Fitting a nanobody to an Acinetobacter HipA domain protein

A surface that mixes nonpolar side chains with charged ones poses a chemical problem: a binder must cover the greasy parts without leaving polar groups cut off from both water and a partner. Our target, a HipA N-terminal subdomain 1 domain-containing protein from Acinetobacter, presents such a surface across helices and strands. All structures and binding outcomes here come from computation, not measurement.

The target sequence is: MSEQKYHWYLIGYTFNDKSNNGNTRNFSIQLPLETFLPPVSKSKLNELSIIGAEWIQKNDPATQPENLFAISICYLGEMTQSQFNA

The starting nanobody is: EVQLLESGGGEVQPGGSLRLSCAASGFTFSDYTMSWYRQAPGKQREWVSTILSKGLILYAESVKGRFTISRDNAKNTLYLQMSSLRAEDTAVYYCARLGLKYTGGTYQVHIVWGQGTLVTVKP

Computed backbone of the complex, before any changes:
Amino acid sequence: MSEQKYHWYLIGYTFNDKSNNGNTRNFSIQLPLETFLPPVSKSKLNELSIIGAEWIQKNDPATQPENLFAISICYLGEMTQSQFNA
Amino acid sequence: EVQLLESGGGEVQPGGSLRLSCAASGFTFSDYTMSWYRQAPGKQREWVSTILSKGLILYAESVKGRFTISRDNAKNTLYLQMSSLRAEDTAVYYCARLGLKYTGGTYQVHIVWGQGTLVTVKP
């Protein structure tokens, strides 16, 4: 049985939340990609930051983020969704 | 067919201002995250600014305080107001539509590029 394999990443983000007195908040996302991400250029880091901004706006729409950017990239390996969820 | 058509480029003196426009068609503009990128001669394309569909705005550090991104969803138009222009801002500026889709438990990132508009800041 063959499932689609992905390259799995844990991407960490930070931002300052204007809706909460500018306090620093952090979150992470689990990001499966069809392609291996490295090398990670500055341009790629900016794309990851946009992904995080879309994620937080969708999942916590009351936030008012400022200075949002990706602060970490952790490669978890190549595996299927079933393997990731195991 | 998705189309992004940039305009407003030209020559300007250092310290000057320009306003770029990007006319979008072929998709529901208000649903999409939109960005500006730029590419200087001999350099890789670099991100400038992004405005999400709900209005969240991000800027590259090099342009904060000088550039303002905006959108007019009624006119399907993305804007970049550039001020305090410097020689290093000389580049072809590209409008981009960013799509993030969740399909089968994975993200798919799709970028549609415009044709570009040249901005030249005289030395």

Numbering is sequential along each chain and follows no antibody scheme. Each trial mutates the best design so far, called the template, and is compared with it.

Trial 1 is L52D/L58Y/G104P/I111L. In the binder's CDR2 loop, L52 rests on target A53, E54 and Q57, and L58 on target I50. In CDR3, G104 grazes target Y6, while I111 has no steady partner. The predicted effect is weaker binding. The variant cannot be placed reliably on the target. Burying an aspartate near target E54 could be costly, but this trial does not isolate it.

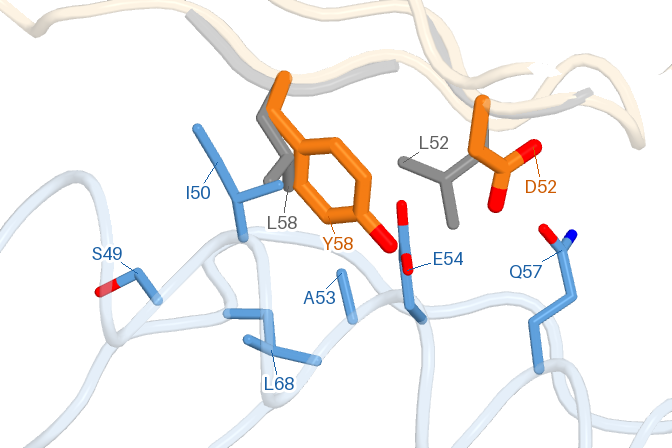
L58Y and L52D, laid onto the template's pose, with old side chains gray, new ones orange, and target I50, A53, E54 and Q57 blue. The close-ups each come from a single predicted structure, whose polar contacts are dashed; a bond that most other predictions lack is treated as absent in the text.

Trial 2 is T50M/K54Y/G105H/V109I. Binder T50, K54 and V109 touch target I50, Q57 and I51 respectively, and binder G105 brushes target W8, P32 and Q81. With these mutations, the binder is expected to rank below the template. No dependable pose emerges, so contacts cannot explain the loss.

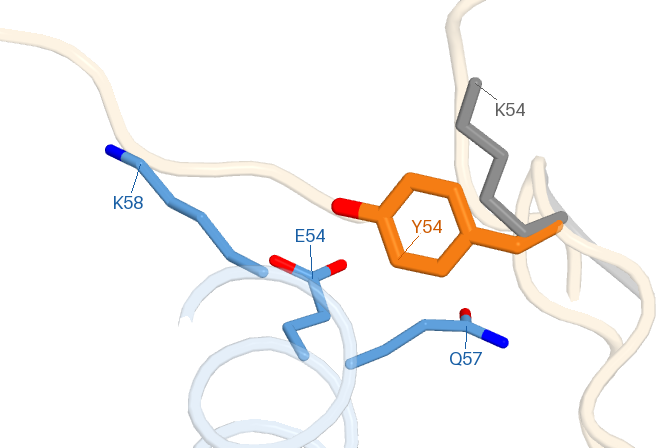
K54Y, laid onto the template's pose, near target E54, Q57 and K58.

Trial 3 is S35R/L56V/L58D/Y102P. Binder L56 covers target A53 and P65, and binder L58 meets target I50, while the binder's S35 and Y102 make no lasting contact. With these changes in place, the target is predicted to be engaged worse than by the template. The pose is uncertain, though a charge beside target I50 is one plausible cost.

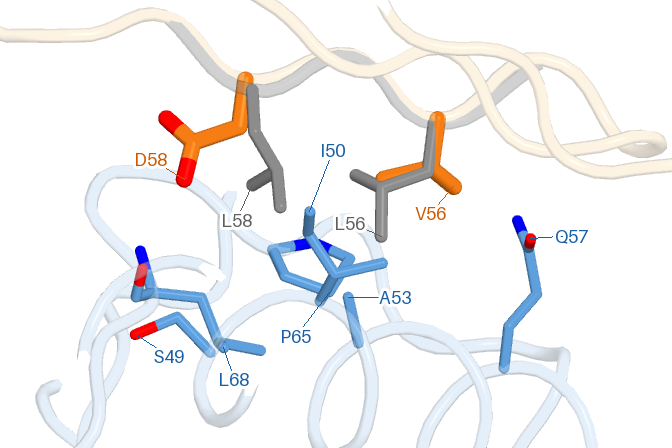
L58D and L56V, laid onto the template's pose, near target I50, A53 and P65.

Trial 4, G105E/Y107W, changes CDR3, where G105 skims target W8, P32 and Q81 and Y107 leans on target L31. Binding is expected to weaken. The variant finds no clear placement. Both side chains grow, so crowding is possible, but the added charge could also matter.

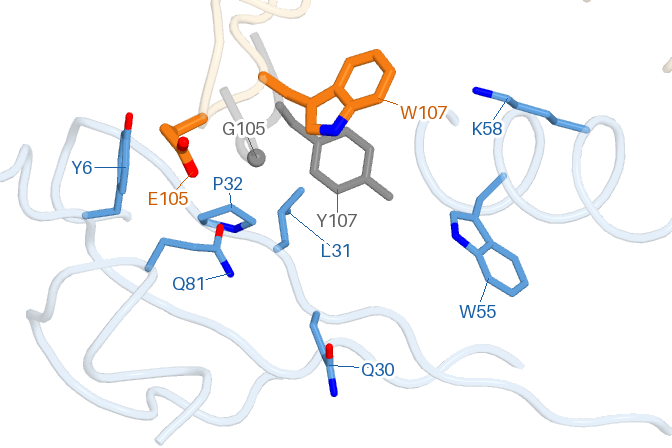
Y107W and G105E, laid onto the template's pose, near target Y6, L31, P32 and Q81.

Trial 5 is L58Y alone, replacing the leucine against target I50. This binder is predicted to rank below the template. Its pose is unresolved, which suggests that the larger ring is hard to accommodate in this template's arrangement.

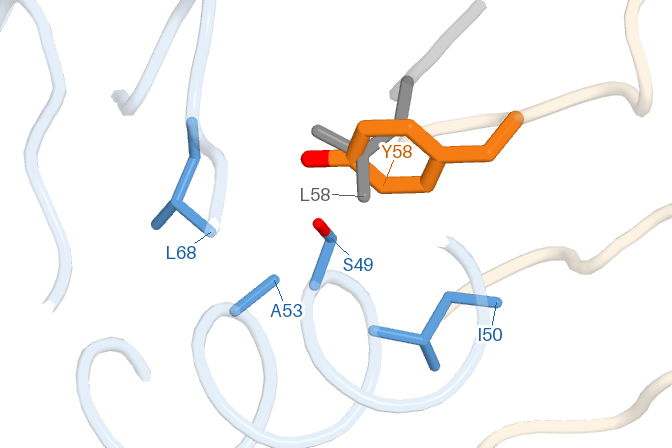
L58Y with target S49, I50, A53 and L68.

Trial 6 is L56Y/T106F. Binder L56 lies on target A53 and P65, while binder T106 touches target Y6 and P32 and hydrogen-bonds to the latter's backbone. The target is predicted to be engaged about as well as by the template. The tyrosine keeps the leucine's partners and adds target Q57, and the phenylalanine lies against target W8, P32 and Q81. New packing may offset the lost hydrogen bond. Neither mutation is kept.

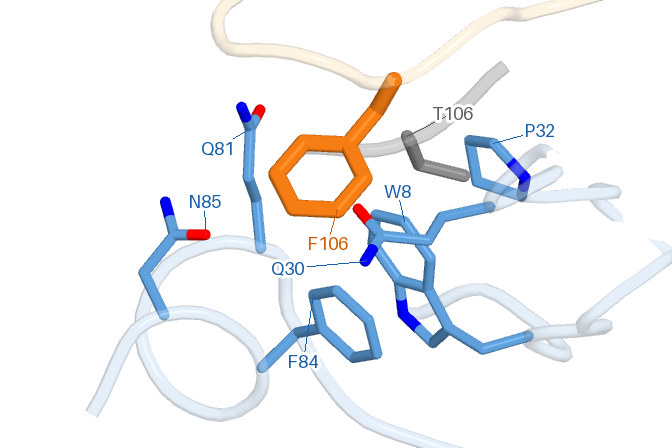
T106F, with the old binder laid onto the new pose, near target W8, P32 and Q81.

Trial 7 is K54T, at the CDR2 lysine lying along target Q57. The expected effect is that binding gets weaker. No reliable complex is modelled, but a short, branched threonine may lack the reach that lets lysine's carbon chain cover the glutamine.

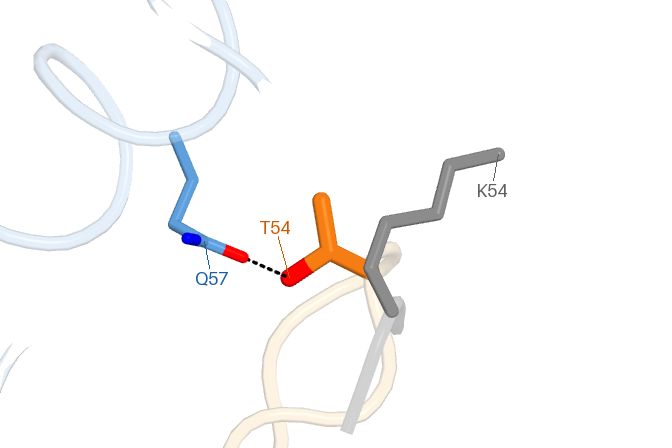
K54T with target Q57.

Trial 8 is L52N/L98V/L100N/G105M. All three leucines face a target helix: L52 at its A53, E54 and Q57, L98 at its I50, and L100 at its E54. Binder G105 makes only glancing contact around target P32. The variant is predicted to rank below the template. Its placement is doubtful, and removing so much nonpolar surface is a possible cause.

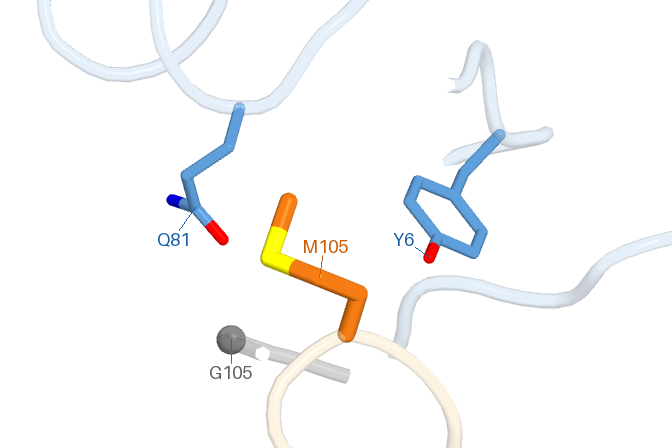
G105M with target Y6 and Q81.

Trial 9 is K54N/Y102N/G104K/Y107T. Binder K54 and Y107 contact target Q57 and L31 respectively, binder G104 grazes target Y6, and binder Y102 has no stable partner. With these in place, predicted engagement is poorer. There is no trustworthy pose to show which mutation matters, and the starting design remains the template.

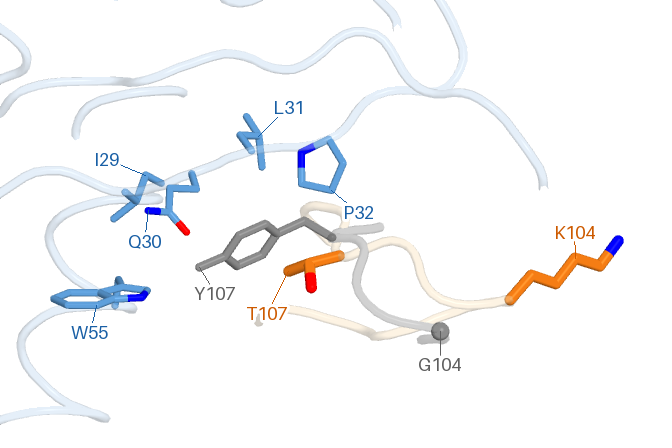
Y107T and G104K with target I29, Q30, L31, P32 and W55.

Trial 10 is L56I/G105N. The leucine sits on target A53 and P65, and the glycine lightly meets target W8, P32 and Q81. The predicted effect is much stronger binding, and this variant becomes the template. The new isoleucine retains both partners and adds the target's I56 and Q57, whereas the asparagine only brushes target Y6 and E34. Binder L58 gains target S49 and binder Y107 gains target I51, while binder W47 and L98 leave target I50 and binder T106 leaves target Y6. Closer CDR2 packing may help, as may a less flexible CDR3 without the glycine, but the two cannot be separated.

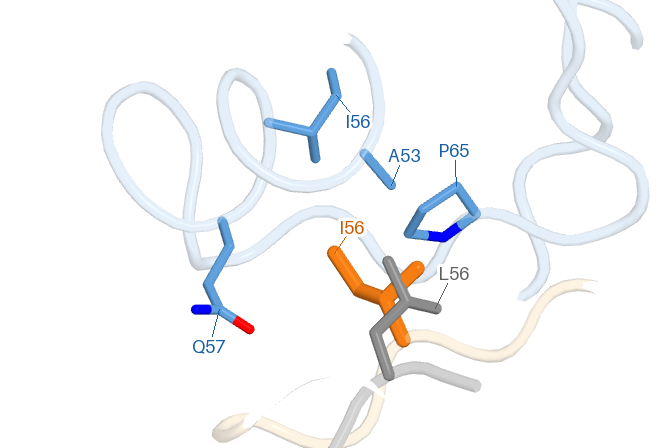
L56I with the target's A53, I56, Q57 and P65.

Trial 11 is S53T/I56L/L58Y/Y107P. Binder S53 hydrogen-bonds to target Q57, and binder I56 holds the patch just described. Binder L58 touches target S49 and I50, and binder Y107 touches target I51. With these mutations, the binder is expected to rank above the template, and all four are carried forward.

The pose shifts. The threonine keeps the bond to target Q57, the restored leucine touches target P65, and the proline rests on target W55. Binder Y58 covers target I50 and hydrogen-bonds to the backbone of target L68. The binder's D31 backbone now bonds to target K58, and framework Y37 and W47 meet target E47 through a hydrogen bond and packing respectively. Binder K64 loses its bond to target N67. L58Y was unfavorable alone in trial 5, so its value seems to depend on the surrounding sequence and pose.

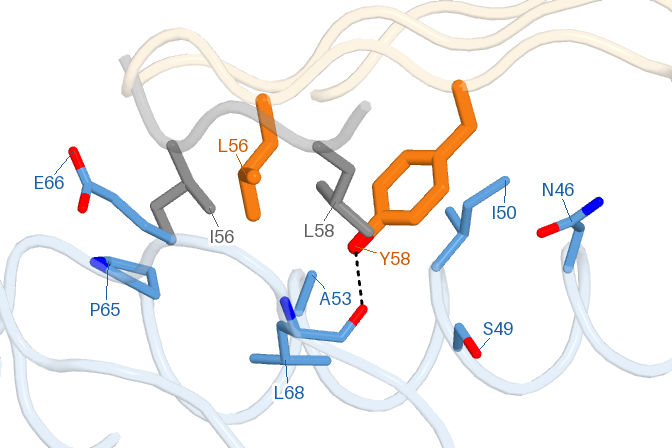
I56L and L58Y with target S49, I50, A53, P65 and L68.

Trial 12 is L100R, at a CDR3 leucine lying across target E54 and W55. With it in place, the target is predicted to be engaged far worse than by the template. The arginine forms a salt bridge with target E54 and touches target I51, but the pose moves. Although binder T106 and P107 gain target Y6 and L31 respectively, the D31, Y37 and W47 contacts the binder just acquired disappear. An attractive charge pair apparently cannot repay the disruption around it.

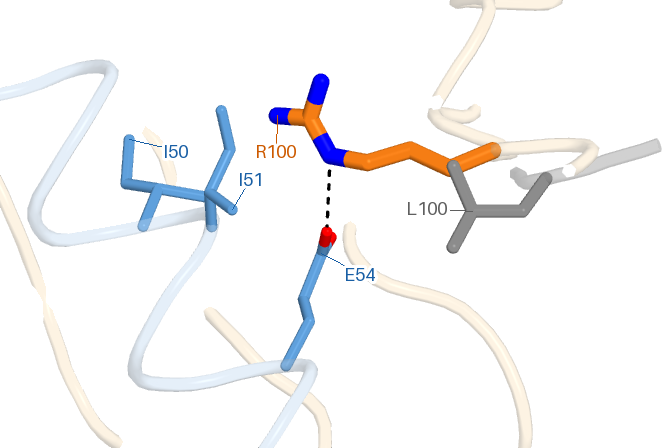
L100R, with the old binder laid onto the new pose, near target I50, I51 and E54.

Trial 13 is L56V/Y59F. Binder L56 contacts target P65, and binder Y59 just reaches target N46. Binding is predicted to get weaker. The valine has no steady contact, the phenylalanine still grazes target N46, and binder Y58 loses its bond to target L68. This edge of CDR2 may loosen, through either mutation.

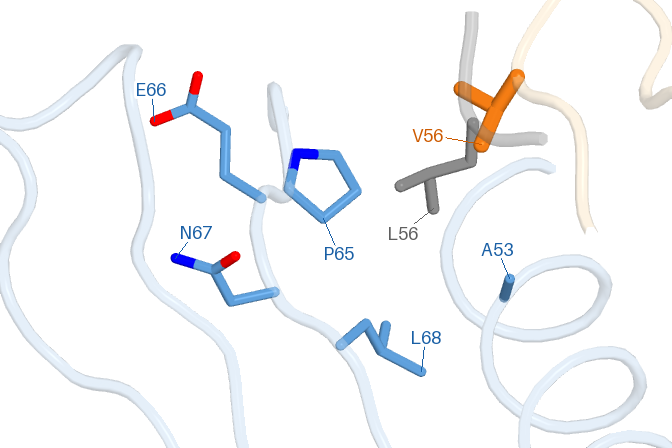
L56V with target A53, P65 and L68.

Trial 14 is P107V, replacing the proline on target W55. The binder is predicted to rank above the template and takes its place. Valine touches target I29 as well as W55, and its backbone hydrogen-bonds to that of target Q30. Binder Y102 gains target K58, the binder's G104 backbone bonds to target W55, and binder N105 bonds to the backbone of target S28. CDR2 gives up the T53 and K54 hydrogen bonds and the L56 contact with target P65. Unlike proline, valine has a backbone NH and favors an extended shape, which probably helps CDR3 pair with the target strand in this pose.

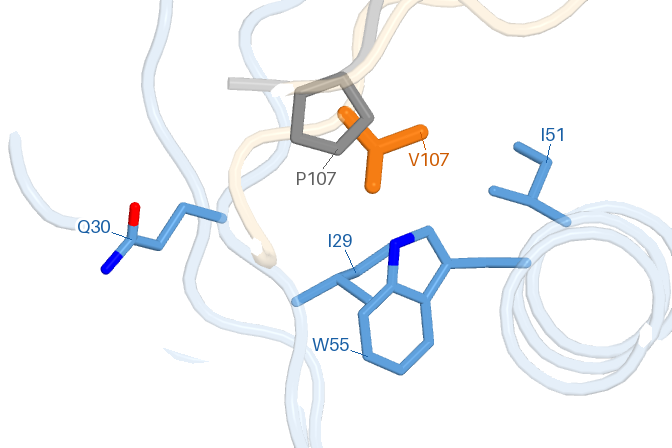
P107V with target I29, Q30, I51 and W55.

Trial 15 is Y102P/V107L. The tyrosine spans target W55, K58 and N59, and the valine holds target I29, Q30 and W55. With this pair in place, modelled engagement is far worse. Leucine preserves the valine's contacts, but proline scarcely reaches target W55. Binder L100 and G104 also lose that tryptophan, and binder D31 loses target K58. The pattern points toward Y102P, although it is not tested alone.

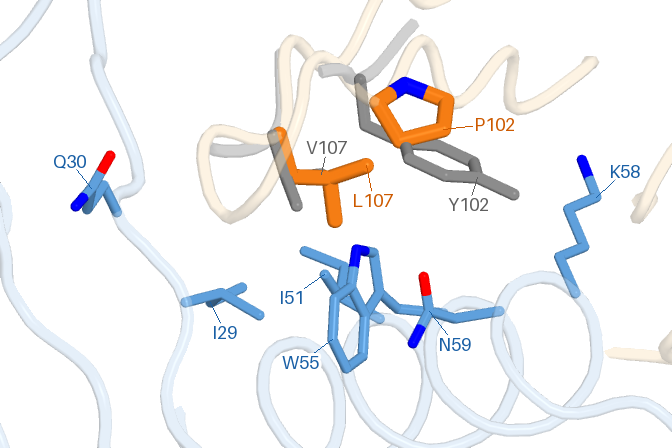
V107L and Y102P with target I29, Q30, W55, K58 and N59.

Trial 16 is L98M/Y102F/N105W/V107F. Binder L98 skims target I50, and binder Y102 and V107 have the partners just given. Binder N105 bonds to the backbone at target S28 and Q30 and touches target W55. The predicted effect is much weaker binding. Methionine finds no steady partner, and binder F102 meets target E54, W55 and K58. The tryptophan keeps the asparagine's neighbors without its hydrogen bonds, while binder F107 moves to target L31 and I51. The binder's D31 and Y37 bonds also vanish, and its L100 leaves target W55. Bulky rings may pry CDR3 off the strand, though no single mutation can be blamed.

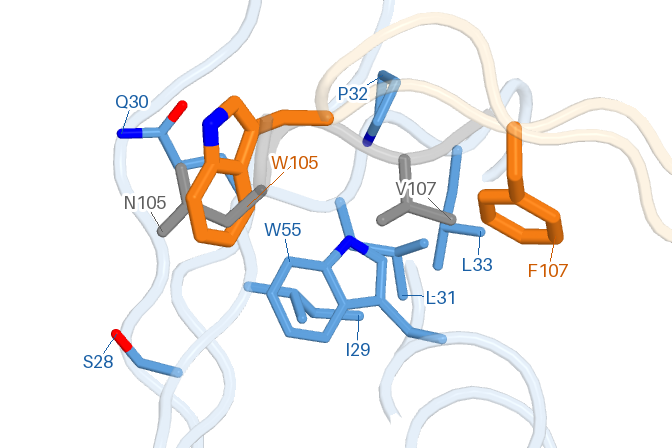
N105W and V107F with target S28, I29, Q30, L31 and W55.

The best design overall comes from trial 14. It differs from the start by S53T/L58Y/G105N/Y107V and is predicted to bind far better.

Its sequence is: EVQLLESGGGEVQPGGSLRLSCAASGFTFSDYTMSWYRQAPGKQREWVSTILTKGLIYYAESVKGRFTISRDNAKNTLYLQMSSLRAEDTAVYYCARLGLKYTGNTVQVHIVWGQGTLVTVKP

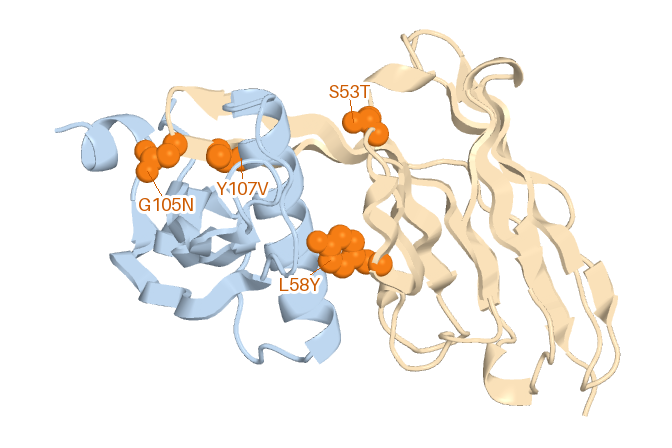
The final complex, with the target pale blue, the binder pale orange and side chains that differ from the start as orange spheres.

The predictions favor a binder that covers the target's helical face with mostly nonpolar side chains. Binder W47, T50 and Y58 surround target I50, binder V109 covers target I51, and leucines at binder positions 52 and 100 lie over target A53, E54 and W55. Tyrosine at binder position 58 is supported only alongside the other mutations. Around this patch, the favored design keeps a long lysine at position 54 against target Q57, with polar links from binder D31, T33, Y37 and E61 to target K58, E54, E47 and K42 respectively.

In CDR3, the predictions favor an aromatic residue at 102 against target W55 and K58, a small hydrogen-bonding residue such as asparagine at 105, and a compact aliphatic one such as valine at 107, so that the loop pairs with the target strand from S28 to Q30. They argue against threonine at binder position 54 and arginine at 100, despite its salt bridge. Less certainly, because these mutations come in groups, they disfavor polar replacements at 52, valine at 56, proline at 102, and large rings at 105 and 107.